Student: The target is an acyl carrier protein from Flavobacteriaceae: MPEKNIQEIIQASFTKILGHDDFELKNETTAKDIDGWDSITHMMIINDIEEKLGIKFKLMDLMGLKNIEDLNHIISSKLG

The starting binder is a nanobody: QVQLQESGGGLVQAGGSLRLSCKASGIISSDYSMTWYRQAPGKERELVALIYPLNLTETVDSVKGRFTISRDNVQNTVYLEMNNLKPEDTAVYYCNARLLMSDVDYWGQGTQVTVSS

Computed backbone of the complex, before any changes:
């Protein structure tokens, strides 16, 4: 899957769960940078990404993620 | 500030049970990924079990069916129920709290579990 389409899907998941689009998903972006992104909405965003991309993350894979760059890397690894 | 206090360790005979507690203060544990690690002498620290926000849990295969992680939000405490203990489970057990999508985490000082044969 082209990286551009993956980013559009991730953007859509954030917008859907957070209910706004007042953010940028830069590589260094963390939860503190985006209004409404907390531990609960994070898990909802992850679930939505899983549904849209047809992938499943193990919880242990998710625990080490620090920012959007890490999220992008783990998504890419699951898509093959 | 933020403190994680482990308790419940001790000496137990093989086949026995212990419940470890990790009392959190300065954070709300349900907002964090809470993890039990252990480190036996001469070995690397290893993950044992984790509990995520919304109480999603995972345990490593070597303790699956014997250890259970849970959380009491009223007490702000995470538990590790350890059953059918084996000498191989002997280690210092550490509690870790990690904020999702962040490089922030906190560690407890550890509690010793010793399983005699």
């Amino acid at each position: 899957m082209p990286e551009k389409n993956i980013q559009e899907i991730i953007q859509a998941s954030f917008t859907k769960i957070l209910g706004h689009d007042d953010f940028e998903l830069k590589n260094e972006t963390t939860a503190k940078d985006i209004d409404g992104w907390d531990s609960i909405t994070h898990m909802m965003i992850i679930n939505d990404i899983e549904e849209k991309l047809g992938i499943k993350f193990k919880l242990m894979d998710l625990m080490g993620l620090k920012n959007i760059e890490d999220l992008n890397h783990i998504i890419s690894s699951k898509l093959g | 500030q933020v403190q994680l206090q482990e308790s419940g360790g001790g000496l137990v005979q093989a086949g026995g049970s212990l419940r470890l507690s990790c009392k959190a203060s300065g954070i709300i544990s349900s907002d964090y990924s809470m993890t039990w690690y252990r480190q036996a002498p001469g070995k690397e620290r290893e993950l044992v079990a984790l509990i995520y926000p919304l109480n999603l849990t995972e345990t490593v295969d070597s303790v699956k069916g014997r250890f259970t992680i849970s959380r009491d939000n009223v007490q702000n405490t995470v538990y590790l129920e350890m059953n059918n203990l084996k000498p191989e489970d002997t280690a210092v057990y550490y509690c870790n709290a990690r904020l999702l999508m962040s490089d922030v985490d906190y560690w407890g000082q550890g509690t010793q579990v010793t399983v005699s044969s």

How does it sit on the target?

Tutor: All structures and effects here are computational predictions about the interface, not measurements. Numbering runs sequentially along each chain. In the binder's CDR2 loop, Tyr52 lies against target Met43, Leu59, Leu62 and Met63, while binder Leu50, Leu56 and Glu58 gather around target Leu59 and Met60. In CDR3, Leu100 meets target Ser39 and His42, and binder Met101 settles among target Trp37, His42, Leu65, Asn67 and Ile68. Each candidate is compared with its parent, the best design so far.

Student: What does Leu54→Met do in CDR2?

Tutor: The modelled interaction is essentially unchanged, so the parent stays. Either side chain rests on target Ile40, suggesting that both suit this hydrophobic contact. Elsewhere, binder Arg98 comes up against the target's Lys66, which is also positively charged.

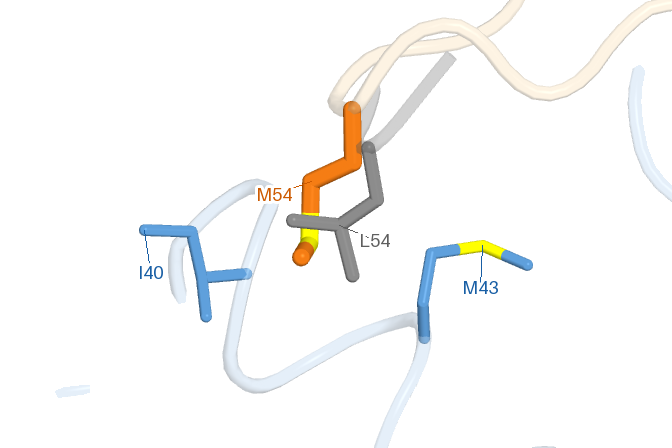
Leu54→Met near target Ile40 and Met43, with the old side chain gray, the new one orange and target residues blue. Throughout, dashed lines are the polar contacts of just the one model drawn; the discussion ignores those that don't recur across predictions.

Student: And Tyr52→Lys together with Met101→Leu?

Tutor: The predicted effect is negative. This candidate cannot be placed reliably on the target, so its contacts are unknown. Putting a charge where the aromatic ring meets hydrophobic residues may be costly, but either mutation could be responsible.

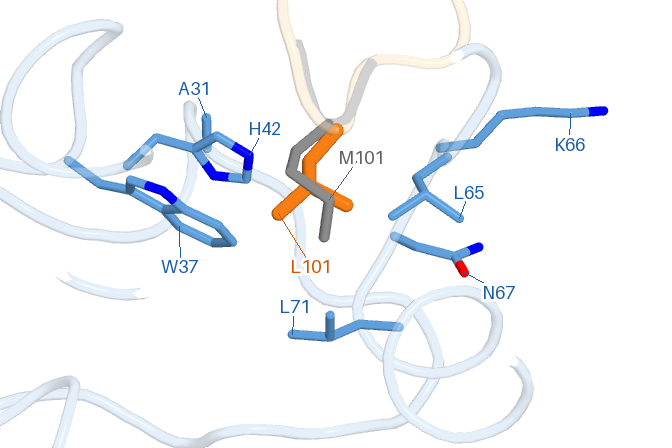
Met101→Leu among target Trp37, His42 and Leu65.

Student: What about Met101→Phe alone?

Tutor: Expected affinity stays about level, and methionine remains. The ring keeps methionine's contacts, reaches target Leu71 and comes with a new backbone hydrogen bond to target Ala31. Losses elsewhere may offset this: binder Asp31 and Tyr52 give up hydrogen bonds to target Ser39 and Leu59, respectively, and binder Leu54 leaves target Ile40.

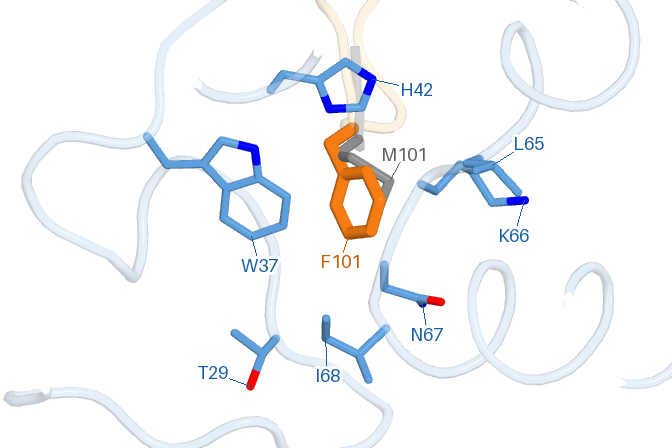
Met101→Phe beside target Trp37, His42 and Ile68.

Student: How does Glu58→Tyr with Met101→Ile fare?

Tutor: The modelled interface deteriorates, and no dependable binding arrangement emerges. In the parent, Glu58 hydrogen-bonds to the backbone of target Met60. Tyrosine may not reproduce that bond, and branched isoleucine may fit less well than flexible methionine, but their effects cannot be separated.

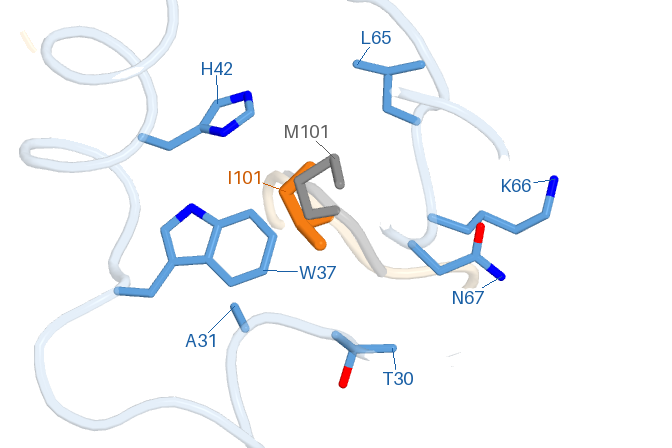
Met101→Ile near target Ala31, Trp37 and His42.

Student: What happens with Arg98→Asp in CDR3?

Tutor: The modelled interaction gets stronger, and this becomes the parent. Arginine hydrogen-bonds to the backbone of target Met63, whereas aspartate bonds to that of Gly64. A negative side chain plausibly also sits better near target Lys66. Binder Met101 gains a backbone bond to target Ala31, and binder Leu50 replaces Tyr52 in packing against target Met63.

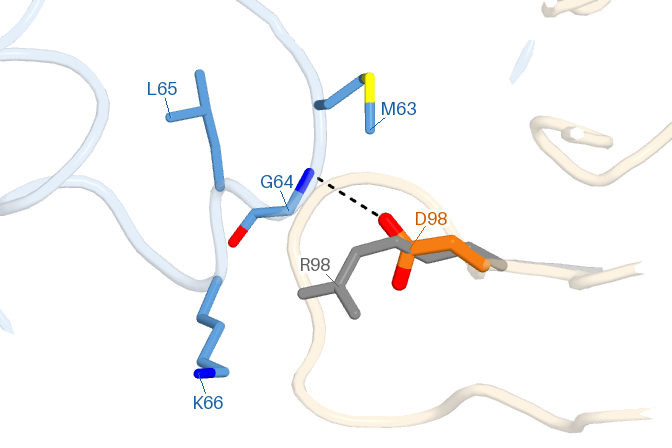
Arg98→Asp alongside target Met63, Gly64 and Lys66.

Student: What comes of Thr59→Ser plus Leu100→Phe?

Tutor: The predicted effect is neutral, so neither is kept. Phenylalanine extends leucine's contacts to target Ala31, Trp37 and Asp38, while binder position 59 only grazes target Met60 either way. Binder Tyr52 loses its bond to the backbone of target Leu59. Touching more of the target brings no clear benefit here.

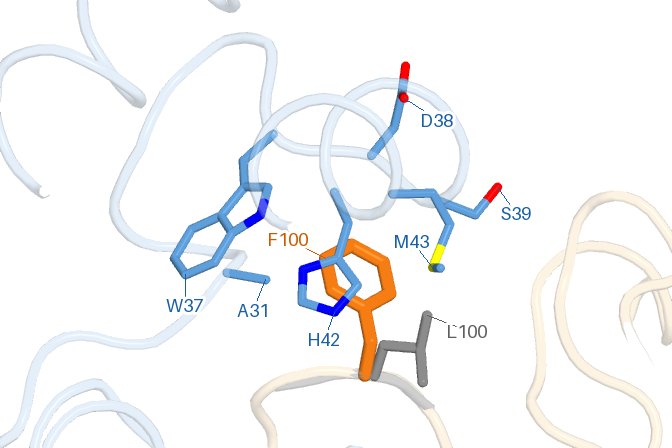
Leu100→Phe with target Trp37, Asp38 and His42.

Student: And Leu56→Val in CDR2?

Tutor: That is expected to reduce affinity. Both residues touch target Leu59, so the contacts alone don't explain it. The shorter valine may simply pack less snugly.

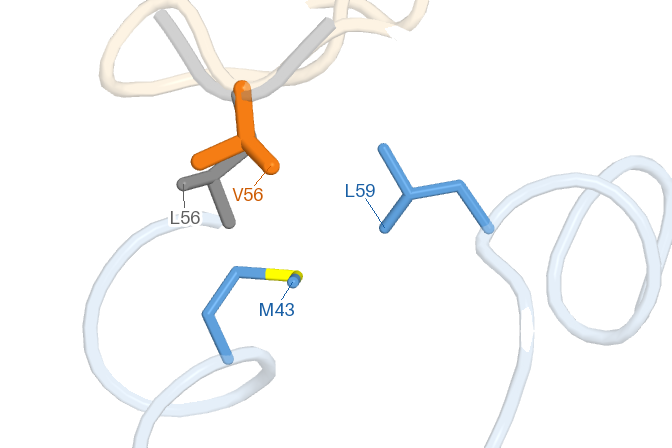
Leu56→Val near target Met43 and Leu59.

Student: What does Leu54→Gly do?

Tutor: The modelled interaction gets weaker. Glycine has no side chain to cover target Ile40, and binder Tyr52 loses its bonds to the backbone of target Leu59 and Met63. Since methionine is tolerated, position 54 seems to need hydrophobic bulk, which may also steady the loop.

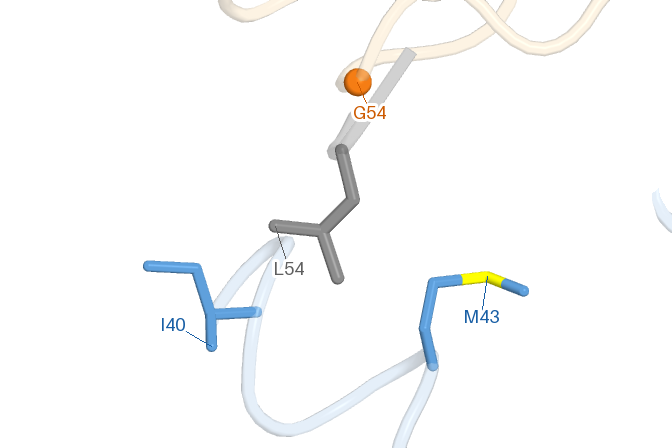
Leu54→Gly beside target Ile40 and Met43.

Student: How about Thr59→Ser by itself?

Tutor: It makes no appreciable difference to the modelled interface, and the parent stays. Both side chains merely brush target Met60, so threonine's extra methyl group appears to matter little.

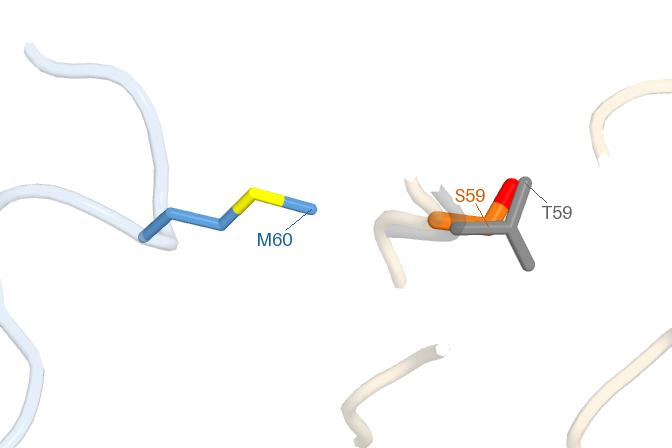
Thr59→Ser next to target Met60.

Student: What is the effect of Ser102→Asp in CDR3?

Tutor: The predicted effect is negative. The backbone hydrogen bond to target Lys66 persists, and binder Asp103 even gains a salt bridge to that lysine, so the contacts leave the decline unexplained. One possibility is that another acid near binder Asp98 and Asp103 crowds like charges together.

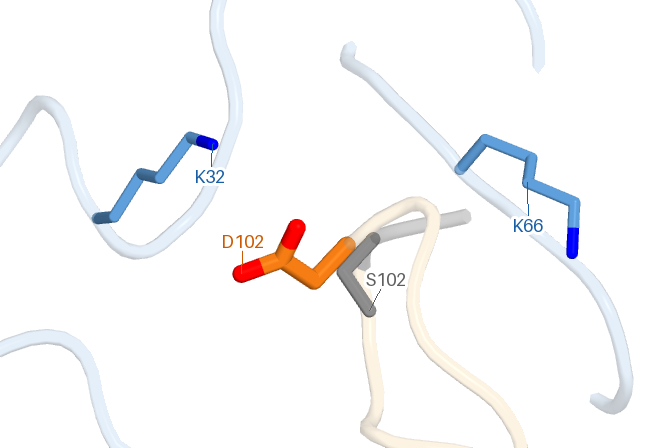
Ser102→Asp with target Lys32 and Lys66.

Student: And Asp98→Ser?

Tutor: The modelled interface deteriorates. Serine loses the hydrogen bond to target Gly64 and finds no lasting partner. This suggests that aspartate contributes something of its own, beyond removing arginine.

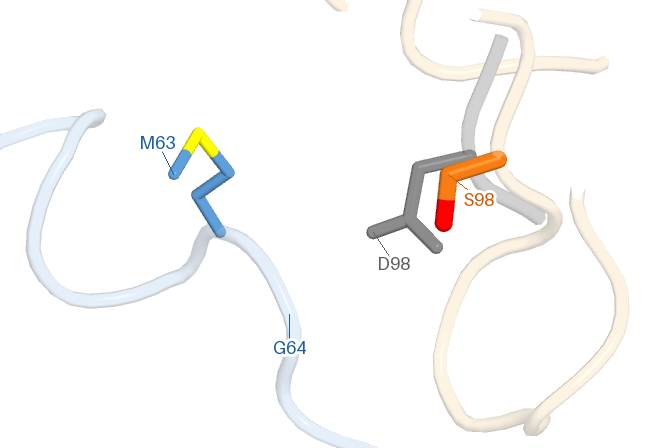
Asp98→Ser near target Met63 and Gly64.

Student: What about Glu58→Phe combined with Ser102→Gln?

Tutor: The pair is expected to reduce affinity sharply, and the binder's placement becomes uncertain. Phenylalanine cannot make the side-chain hydrogen bonds that glutamate offers the backbone of target Leu59 and Met60. That is a plausible cost, although glutamine could also disturb CDR3 beside target Lys66.

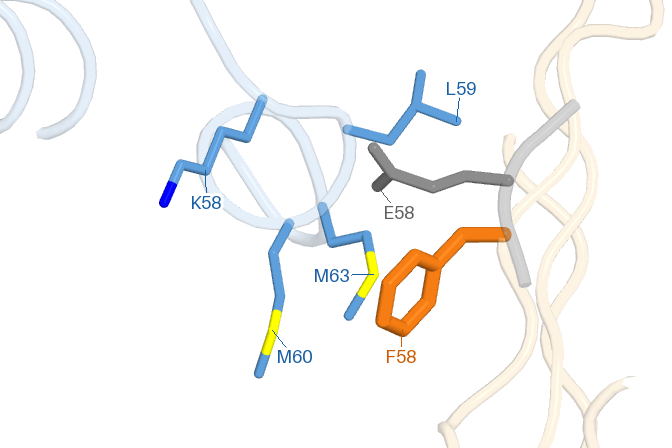
Glu58→Phe beside target Lys58, Leu59 and Met60.

Student: How does Tyr52→Gly turn out?

Tutor: It weakens the modelled interaction. Tyrosine lies against target Met43, Leu59 and Leu62 and hydrogen-bonds to the nearby target backbone, while glycine hardly reaches Leu59. Binder Leu56 also loses its hold on that residue, so the hydrophobic patch is probably left poorly covered.

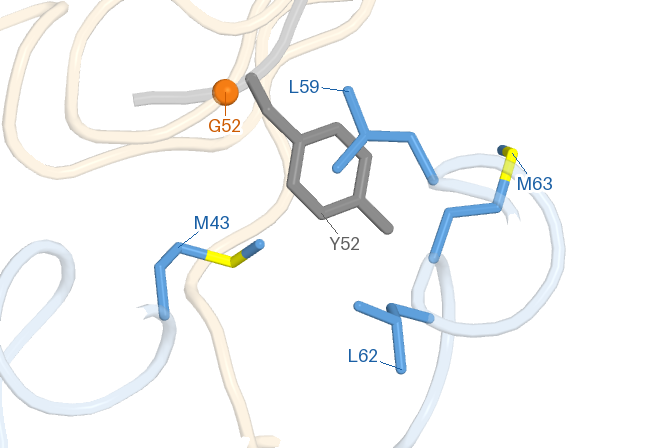
Tyr52→Gly among target Met43, Leu59 and Leu62.

Student: And Tyr52→Leu at the same position?

Tutor: Predicted affinity is about the same, and tyrosine stays. Leucine makes none of tyrosine's hydrogen bonds but still nestles against target Met43 and Leu59. Set beside glycine, this suggests that hydrophobic filling matters more here than those bonds.

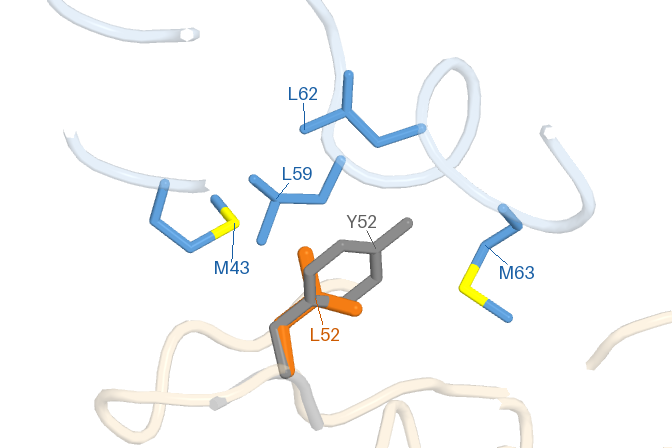
Tyr52→Leu among target Met43, Leu59 and Leu62.

Student: What happens with Pro53→Leu and Thr59→Ser, both in CDR2?

Tutor: The modelled interface improves, and both carry forward. Proline touches only target Ser39, while leucine also reaches His42 and Met43. Binder Asp31, in CDR1, gains hydrogen bonds to target Ser39, and binder Tyr52 trades its bonds to the target backbone for bonding to His42. Binder Ser59 stays peripheral and is neutral alone, so Leu53 is the likely source of the gain.

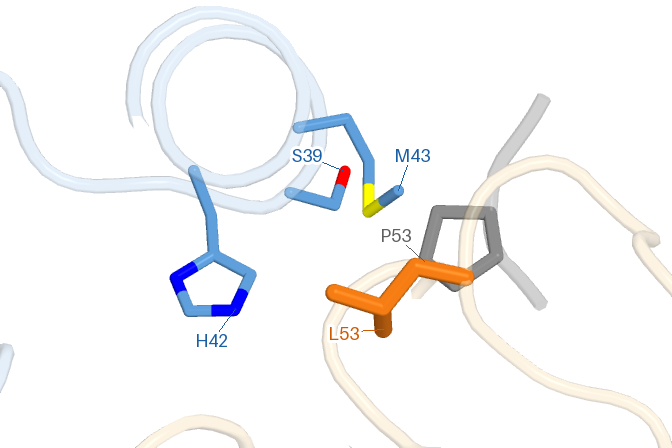
Pro53→Leu against target Ser39, His42 and Met43.

Student: What about Thr57→Trp in CDR2 with Met101→Tyr?

Tutor: The modelled interaction gets much weaker. Tryptophan, like threonine, scarcely meets target Leu59. Tyrosine adds contacts with target Thr30 and Lys66 but loses the backbone bond to Ala31, and binder Leu47 comes away from target Met63. The added bulk may shift the fit, though neither mutation can be blamed alone.

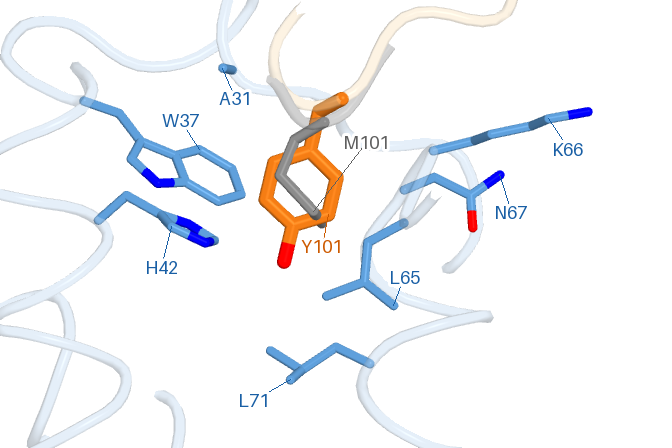
Met101→Tyr near target Ala31, Trp37 and Lys66.

Student: What does Asp98→Arg do in this parent?

Tutor: The predicted effect is strongly negative. Aspartate only skims target Gly64 here, and arginine regains its bond to the backbone of target Met63, but binder Asp31 loses its bonds to target Ser39. That loss, along with positive charge returning near target Lys66, may outweigh the recovered bond.

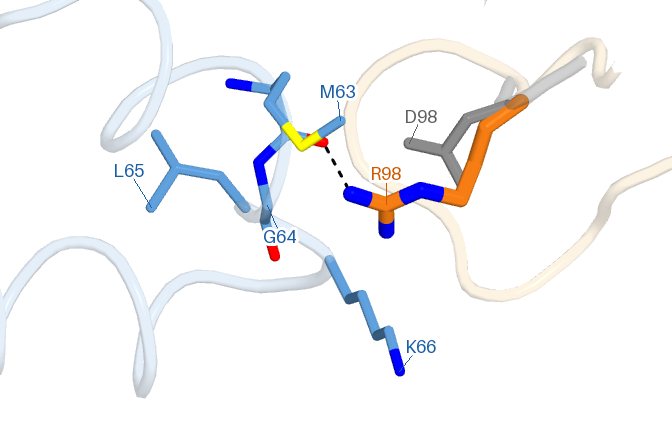
Asp98→Arg alongside target Met63, Gly64 and Lys66.

Student: And Tyr52→Leu paired with Met101→Gln?

Tutor: Together they are expected to reduce affinity greatly, with no trustworthy structure to inspect. Leucine at 52 is tolerated in an earlier parent, which casts suspicion on polar glutamine beside target Trp37 and Leu65. However, binder Tyr52 now bonds to target His42, so replacing it may cost more than before.

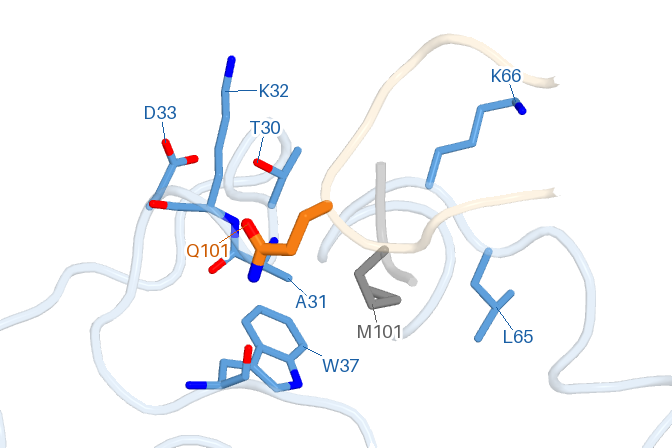
Met101→Gln laid onto the parent's pose, near target Ala31, Trp37 and Leu65.

Student: How does Leu100→Phe fare on its own?

Tutor: It is expected to enhance affinity, and it is kept. The ring retains leucine's contacts with target Ala31, Asp38 and His42 and adds Trp37 and Ser39, while binder Met101 regains its backbone bond to target Leu65. With Ser59 and Pro53 in the binder, phenylalanine brings no clear gain, so its benefit seems to depend on Leu53, which touches the same target helix.

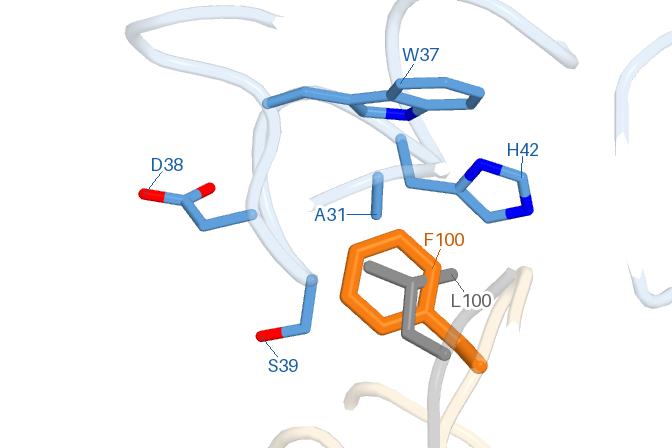
Leu100→Phe against target Ala31, Trp37, Ser39 and His42.

Student: Which design is best overall?

Tutor: The one carrying Pro53→Leu, Thr59→Ser, Arg98→Asp and Leu100→Phe. Its modelled interaction is much stronger than the starting design's, and its interface is predicted with confidence. Its sequence is: QVQLQESGGGLVQAGGSLRLSCKASGIISSDYSMTWYRQAPGKERELVALIYLLNLTESVDSVKGRFTISRDNVQNTVYLEMNNLKPEDTAVYYCNADLFMSDVDYWGQGTQVTVSS

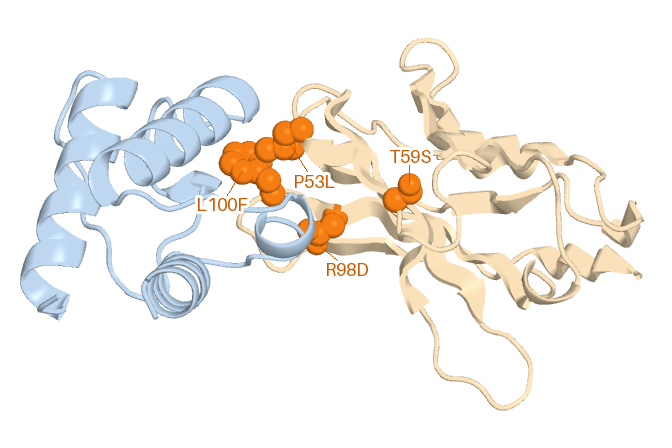
The final complex, with the target pale blue, the binder pale orange and side chains that differ from the start as orange spheres.

Student: So what does this target want from a binder?

Tutor: The predictions favor hydrophobic coverage of target Ile40, Met43 and Leu59 by CDR2: tyrosine at 52 (or leucine, in at least one setting), leucine at 53 and 56, and leucine or methionine at 54. In CDR3 they favor phenylalanine at 100, provided Leu53 is present, and methionine at 101, where phenylalanine is also tolerated. Both positions lie against target Trp37 and His42. Among polar residues, they favor aspartate at 98, facing target Gly64, and probably retaining binder Asp31, Glu58 and Ser102 with their hydrogen bonds.

They argue against glycine at 52 or 54, valine at 56, arginine or serine at 98, and aspartate at 102. Aromatics at 58 and the other replacements tried at 101 also look risky, though that evidence comes only from paired mutations.